Client: Which surface of the target does this nanobody cover?

Consultant: A mostly helical patch of a DUF1841 family protein from Pelagicoccus enzymogenes, with nonpolar side chains bordered by glutamates. Every structure and binding effect here comes from computation, not measurement.

Client: The target sequence is MEENPRAKAAILEAVREQISSPESPYVGEHYKRLLDSGHDEQEVLELLGSVLAAEMWEISVQGRAFNEAQYIDRLAQLPDTSWMDEA

The starting nanobody is QVQLQESGGGLVQAGGSLRLSCAASGHTSSIRMVGWFRQAPGKEREFVGAIILAPPVKSYADSVKDRFTISRDNAKNTVYLEMNNLKPEDTAVYYCAAGGRVSLDSDDESLYDYWGQGTQVTVSS

Modelled complex:
């Protein structure tokens, strides 16, 4: 999954596209929220990227369908990423 | 199985716009990604852009970024490639392709199991 610099760059580029896309308006909403609360842009992109990477990993490795409600909930929890530690 | 049909190609002057359509039929619920590729005479086929349907993610080749947009209409099982500010270098046969796997390595042709027949785009100066 995200095991090297190319994988990280691909995630961050995907997030940049999500921010401006009308198909993922919730990503743009949380991008703005996190900037407004004082995080710098690189930090915000990495936080958003962690949610996307987890979703991609779970779809690819665990064989589940995309869970939009959970995705949006994880975005809303940012900058808290404690959901990543749960099993 | 899935069948793909491109349409919307044609002749256009440089600076103009075209919108290509990729209509899917058959077992379309298995489609997770749709990509656009193009091939000019004497050149290798190259990646243009792709959309992962869920989670919704789009990607584009650097040469077309900011000029081309991919969108979709789920009700019609159709993905579009909107091409703006066209250049003679964009002249090619454009193919849509679909696959059942989700990956950010969207330019990897092995991800795409189904391919359309192609539609010609010719951009004159």
């Amino acid at each position: 999954m995200e095991e090297n610099p190319r994988a990280k760059a691909a995630i961050l580029e995907a997030v940049r596209e999500q921010i401006s896309s009308p198909e993922s308006p919730y990503v743009g909403e949380h991008y703005k929220r996190l900037l407004d609360s004082g995080h710098d842009e690189q930090e915000v992109l990495e936080l958003l990227g962690s949610v996307l990477a987890a979703e991609m990993w779970e779809i690819s490795v665990q064989g589940r369908a995309f869970n939009e409600a959970q995705y949006i909930d994880r975005l809303a929890q940012l900058p808290d990423t404690s959901w990543m530690d749960e099993a | 199985q899935v069948q793909l049909q491109e349409s919307g190609g044609g002749l256009v002057q440089a600076g103009g716009s075209l919108r290509l359509s990729c209509a899917a039929s058959g077992h379309t619920s298995s489609i997770r990604m749709v990509g656009w590729f193009r091939q000019a005479p004497g050149k290798e086929r190259e990646f243009v852009g792709a959309i992962i349907l869920a989670p919704p993610v789009k990607s584009y080749a650097d040469s077309v970024k900011d000029r081309f947009t991919i969108s979709r209409d789920n009700a019609k099982n159709t993905v579009y490639l909107e091409m703006n500010n066209l250049k003679p270098e964009d002249t090619a046969v454009y193919y849509c392709a679909a696959g059942g796997r989700v990956s950010l390595d969207s330019d990897d042709e092995s991800l795409y199991d189904y391919w359309g027949q192609g539609t010609q785009v010719t951009v004159s100066s």

Consultant: Numbering runs sequentially along each chain, not by an antibody scheme. Each round edits the template, the best nanobody so far.

Client: The first round is S103G in CDR3, where serine grazes target Met56. What does it do to binding?

Consultant: It weakens predicted binding. Glycine makes no lasting contact, and binder Lys58 leaves target Glu17. The extra flexibility may unsettle the loop.

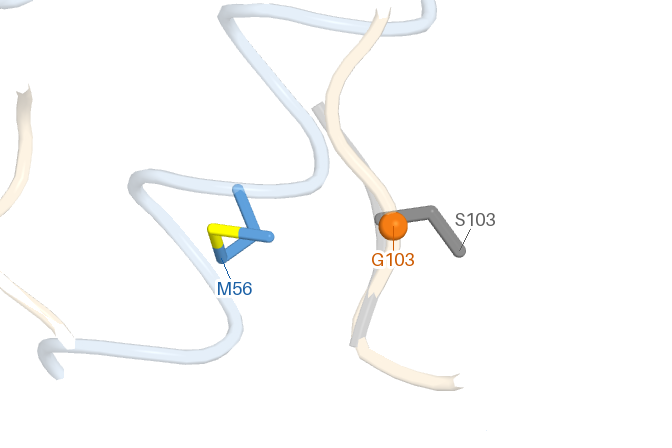
S103G beside target Met56, with the old side chain gray, the new one orange and target residues blue. Each close-up shows one of several predicted models, with close polar atoms joined by dashes; the description keeps to bonds found in a majority of the models.

Client: I52M and P56Y come together in CDR2. Ile52 skims target Met56; Pro56 meets target Glu23, Ser24 and Phe66, its backbone hydrogen-bonding to Gln18. Better, worse or tie?

Consultant: Worse, by prediction. Met52 rests against target Met56. Tyr56 keeps the backbone bond, touches Ser21 and hydrogen-bonds to Glu23, but leaves Ser24 and Phe66. Neither edit can be blamed individually.

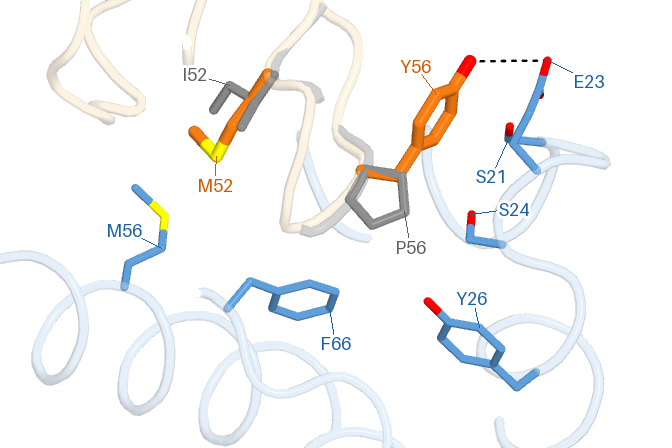
I52M and P56Y with target Ser21, Glu23, Ser24, Met56 and Phe66.

Client: L53F changes a CDR2 leucine with no stable target contact. Does the variant retain less affinity than the template?

Consultant: No, predicted affinity is about the same. Phenylalanine finds no partner either, probably explaining the tolerance. Binder Lys58 again leaves target Glu17, so that loss alone need not be costly.

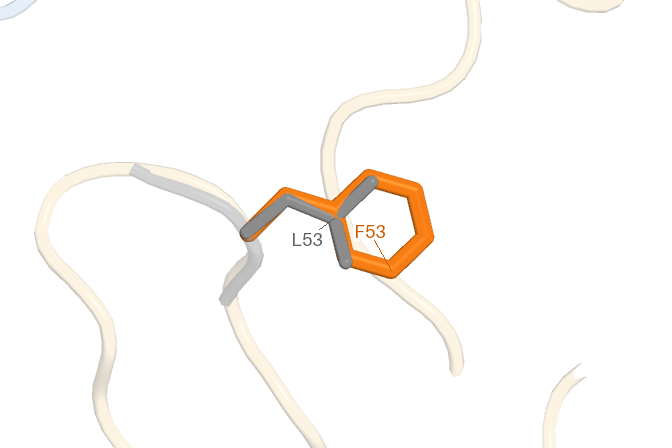
L53F, with no target residue near enough to draw.

Client: CDR2's Pro55 nestles against target Leu52, Met56 and Phe66. How does P55D affect binding?

Consultant: It sharply weakens predicted binding, leaving no reliable pose. Proline's rigid, nonpolar ring probably suits this greasy patch in a way charged aspartate cannot.

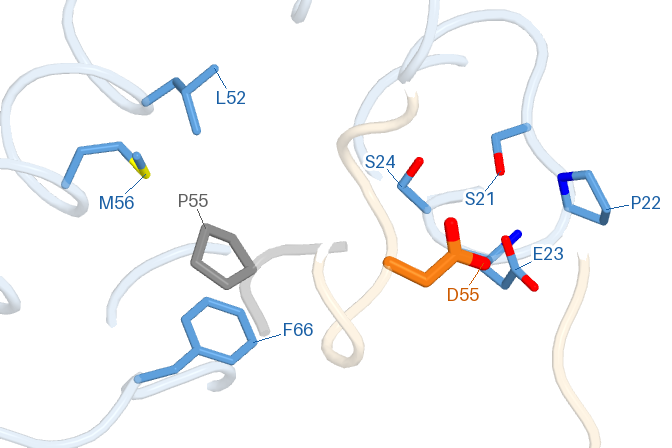
P55D laid onto the earlier pose, near target Leu52, Met56 and Phe66.

Client: P55R replaces that proline alongside V57A, whose CDR2 valine touches target Ala14, Gln18 and Leu52. How would you tag the pair?

Consultant: Far worse in the model, with no trustworthy placement. Both edits plausibly sacrifice nonpolar packing, but this round cannot separate them.

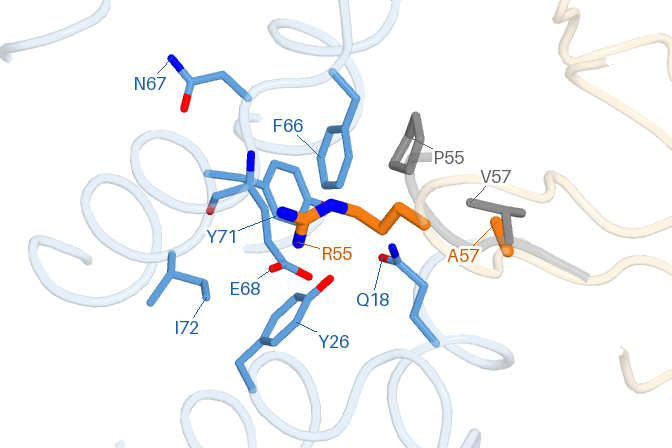
P55R and V57A laid onto the earlier pose, near target Gln18, Tyr26 and Phe66.

Client: S103R revisits the serine grazing target Met56. Is affinity lower than the template's?

Consultant: Yes, predicted affinity falls. Arginine still only brushes Met56. With glycine also worse, serine may suit the loop's shape, though the contacts don't explain it.

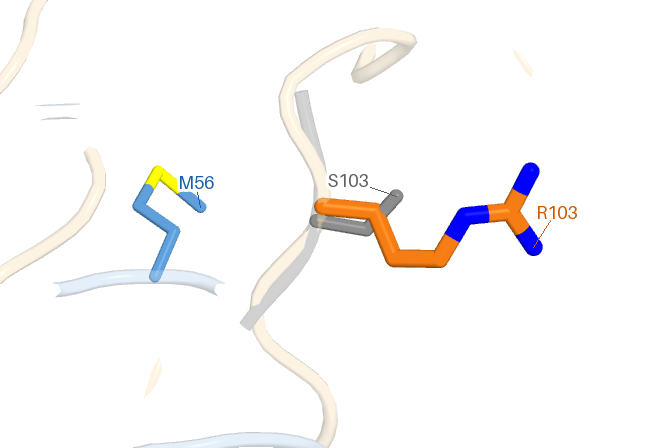
S103R beside target Met56.

Client: What does P55A do, putting alanine where proline meets target Leu52, Met56 and Phe66?

Consultant: It greatly weakens computed binding, and no dependable pose emerges. Alanine is uncharged, so the ring's shape or backbone constraint seems to matter.

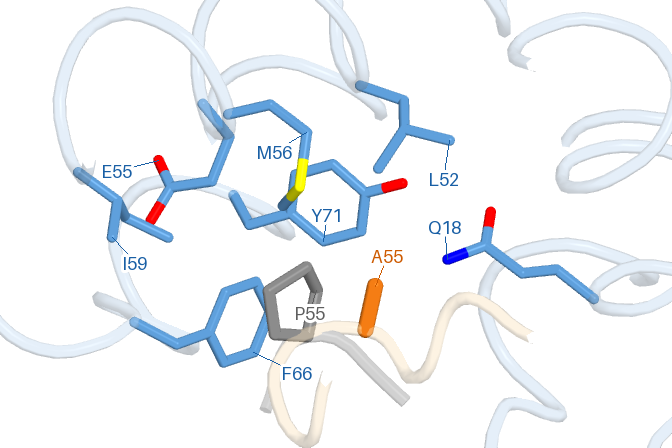
P55A with target Leu52, Met56 and Phe66.

Client: Now P55A comes with L104V. CDR3's Leu104 lies against target Ala10, Ile11, Ala14 and Met56. Your verdict?

Consultant: Predicted to be far worse, with placement uncertain. P55A does that alone, so we learn little about the shorter valine.

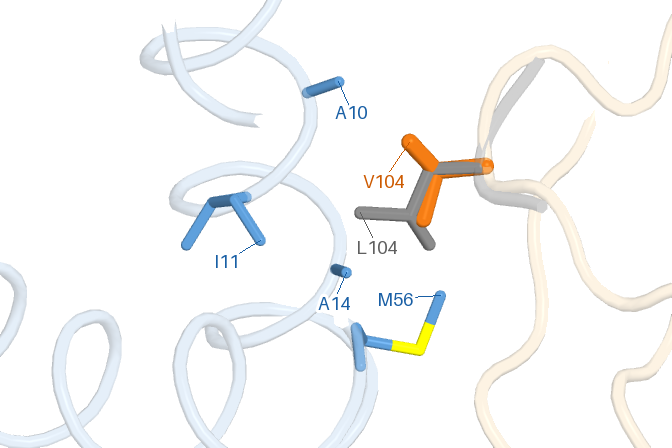
L104V laid onto the earlier pose, with target Ala10, Ile11, Ala14 and Met56.

Client: P55L and S103P replace the proline on the nonpolar patch and the serine skimming target Met56. Does affinity drop?

Consultant: Yes, steeply in the prediction, without a credible pose. Leucine's greasiness may not substitute for the ring, although Pro103 could also distort CDR3.

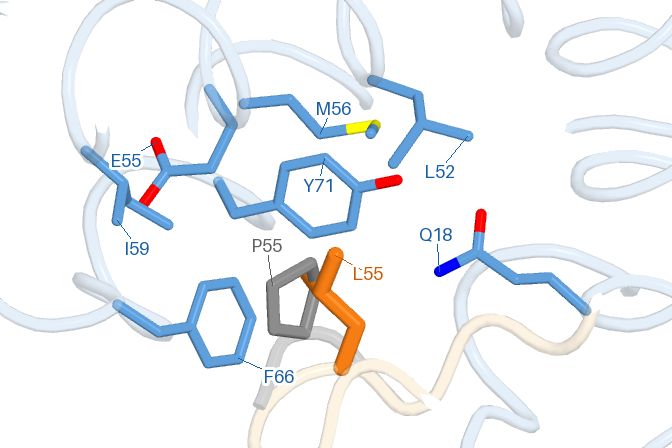
P55L with target Leu52, Met56 and Phe66.

Client: V57L enlarges the valine touching target Ala14, Gln18 and Leu52. What happens to binding?

Consultant: Nothing notable; predicted binding holds steady. Leucine keeps Ala14 and Gln18 but misses Leu52, while binder Pro56 loses its backbone bond to target Gln18. Added bulk perhaps offsets a poorer fit.

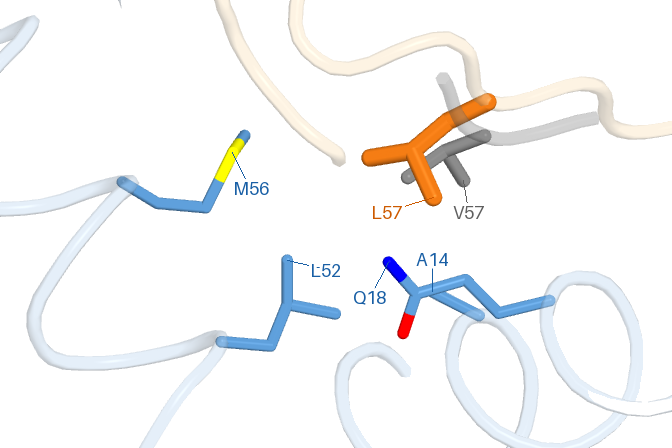
V57L with target Ala14, Gln18, Leu52 and Met56.

Client: And V57A alone, trimming that same valine: better, worse or tie?

Consultant: Worse, as modelled. Alanine merely grazes target Ala14, probably leaving space unfilled. New contacts from binder Ile52 to target Met56 and binder Pro55 to target Glu55 don't compensate.

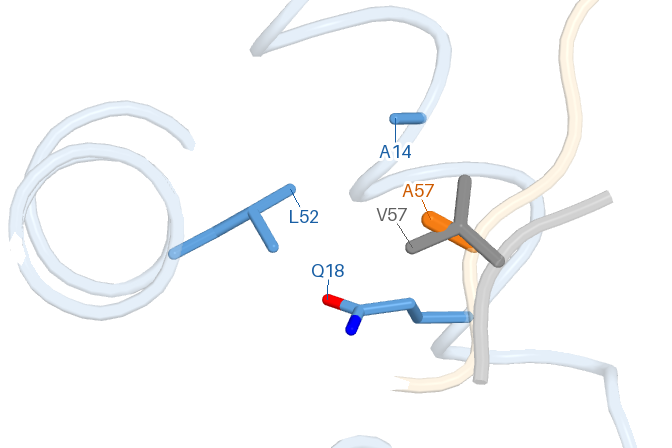
V57A with target Ala14, Gln18 and Leu52.

Client: CDR3's Val102 leans on target Met56. Does V102Q retain less affinity?

Consultant: Yes, less is predicted. Glutamine still reaches Met56, so contacts explain little. A long, flexible side chain may fit less well than a compact, branched one.

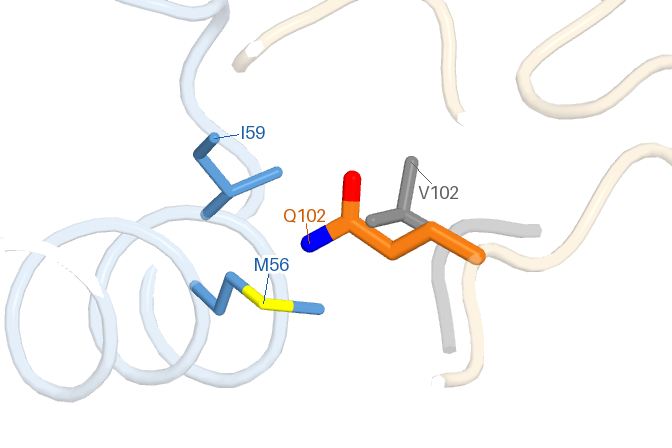
V102Q with target Met56 and Ile59.

Client: Ala54 in CDR2 sits against target Phe66. What does A54L do?

Consultant: It drastically weakens predicted binding, and the pose becomes unreliable. Leucine may be too large beside Phe66, displacing the neighboring binder Pro55.

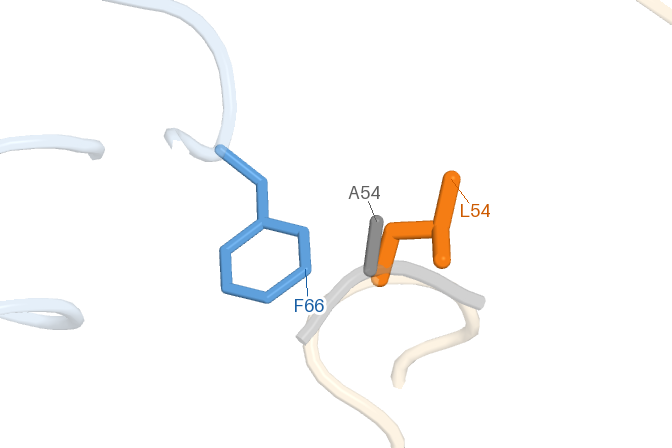
A54L beside target Phe66.

Client: V57I also alters the valine contacting target Ala14, Gln18 and Leu52. Which tag?

Consultant: Better, by prediction, so it becomes the template. Isoleucine holds Ala14 and Leu52, probably because it adds bulk while keeping valine's branching near the backbone. Binder Lys58 gains a backbone hydrogen bond to target Glu17, binder Arg72 a salt bridge to Glu23, and binder Val102 contact with Ile59. Meanwhile, binder Pro55 leaves target Leu52, and Pro56 releases Gln18 and Ser24.

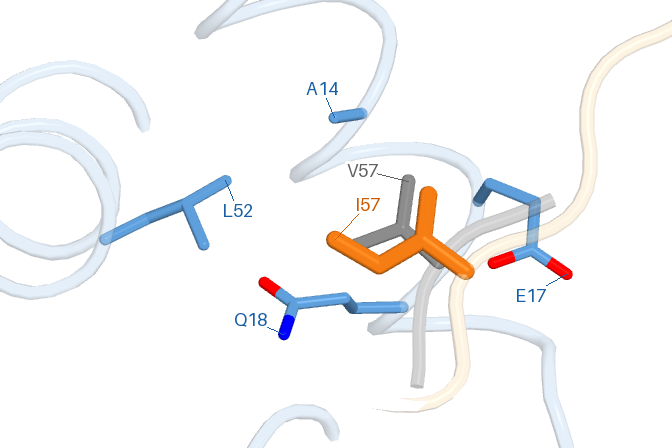
V57I with target Ala14, Glu17, Gln18 and Leu52.

Client: L104F replaces the leucine against target Ala10, Ile11, Ala14 and Met56. Is affinity below the new template's?

Consultant: Yes, computed affinity is lower. Phenylalanine keeps those partners and adds Leu52, but binder Val102 loses target Ile59. The ring may nudge CDR3 out of position.

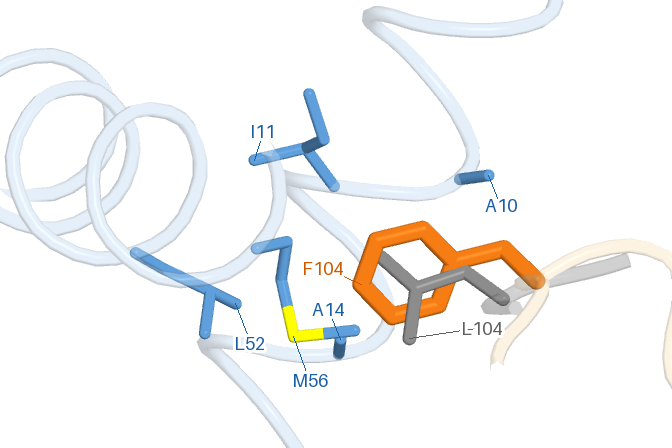
L104F with target Ala10, Ile11, Ala14, Leu52 and Met56.

Client: Next are I57F and K58E. Ile57 touches target Ala14 and Leu52; Lys58 contacts target Glu17 and forms a salt bridge with Glu23. The effect on binding?

Consultant: Predicted binding is much weaker, with no convincing pose. The ring could crowd the helices, and the new glutamate could repel the target's; neither edit is isolated.

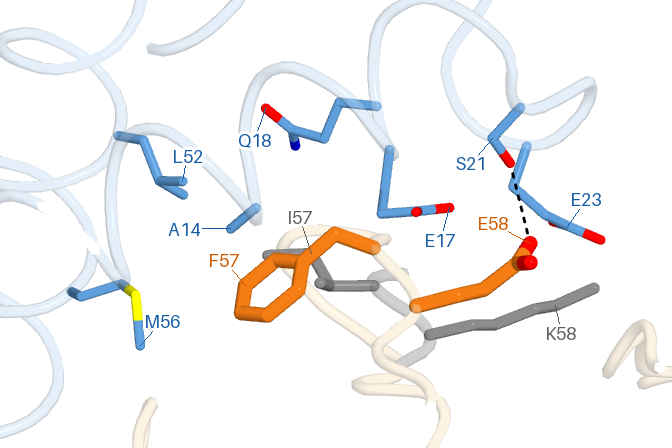
I57F and K58E with target Ala14, Glu17, Glu23 and Leu52.

Client: P55H accompanies L104F. Pro55 now touches target Met56 and Phe66, while Leu104 still meets Ala10, Ile11, Ala14 and Met56. Better, worse or tie?

Consultant: Far worse in the prediction, with no settled placement. L104F alone keeps a pose, so losing proline is the likelier cause.

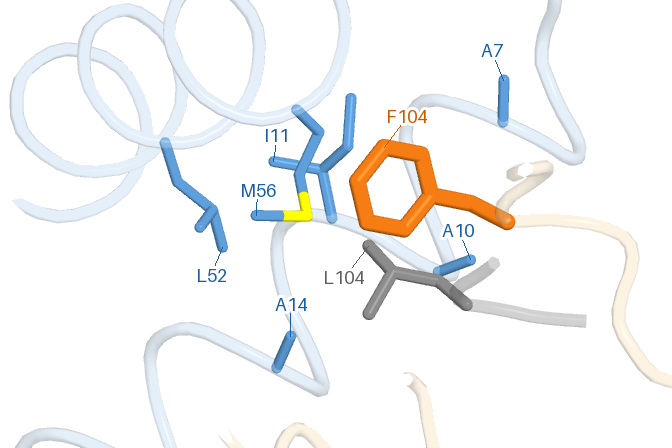
L104F with target Ala10, Ile11, Ala14 and Met56.

Client: P56Q comes with V102T. Pro56 now touches target Glu23, and Val102 touches Met56 and Ile59. Does this variant retain less affinity?

Consultant: No, it is predicted to hold much more, and becomes the template. The pose shifts: Gln56 skims target Ala14 and Glu17, and Thr102 keeps Ile59. Binder Phe47, Ile52 and Pro55 gain target Arg6, Met56 and Leu52 respectively. Binder Ala54 leaves Phe66, Lys58 loses its backbone bond, and Lys65 its salt bridge to target Glu13. Threonine preserves valine's shape and glutamine may free CDR2 to reseat, but neither earns the credit alone.

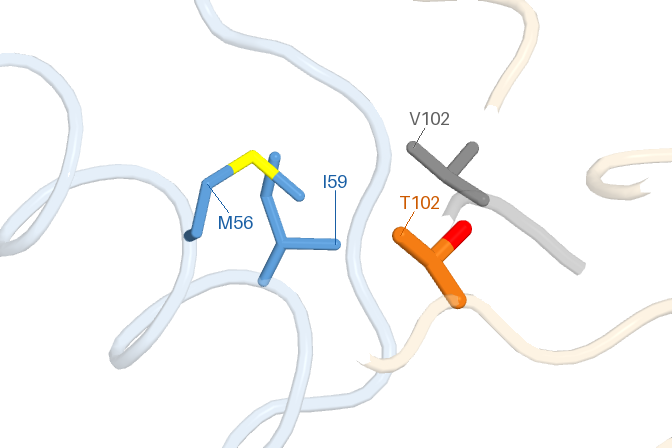
V102T with target Met56 and Ile59.

Client: Which design is best overall?

Consultant: That one, carrying P56Q, V57I and V102T. It is predicted to bind far better than the start, with a confidently modelled interface: QVQLQESGGGLVQAGGSLRLSCAASGHTSSIRMVGWFRQAPGKEREFVGAIILAPQIKSYADSVKDRFTISRDNAKNTVYLEMNNLKPEDTAVYYCAAGGRTSLDSDDESLYDYWGQGTQVTVSS

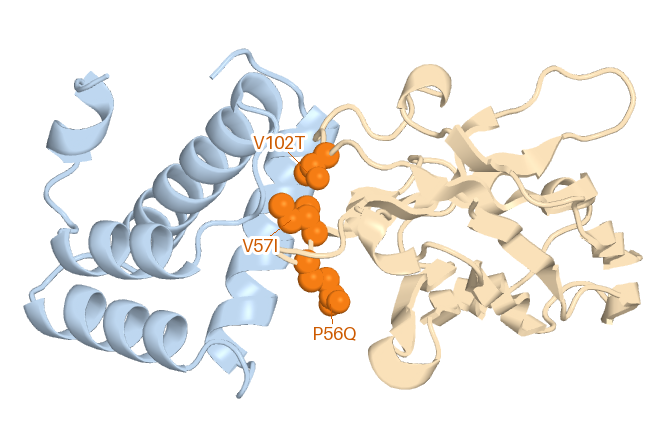
The final complex, target pale blue and binder pale orange, with changed side chains as orange spheres.

Client: So what does this target want from a binder?

Consultant: The predictions favor closely fitted nonpolar side chains around target Met56. Binder Pro55 covers Leu52, Met56 and Phe66, and every variant replacing it fares far worse. Isoleucine suits binder position 57, against Ala10, Ala14, Leu52 and Met56, and leucine suits 104, against Ala7, Ile11 and Met56. Binder Ile52 adds to that core, while compact Thr102, introduced with Gln56, meets Ile59.

At the edge, target Arg6 contacts binder Phe47 and Ser59, hydrogen-bonds to Tyr60's backbone and forms a salt bridge with Asp107; binder Asp105 hydrogen-bonds to target Asn4. No round edits those positions.

The predictions also favor keeping binder Ala54 small and Ser103 unchanged, and avoiding alanine at 57, glutamine at 102, phenylalanine at 104 and the I57F and K58E pair. Fit appears to matter more than extra contacts.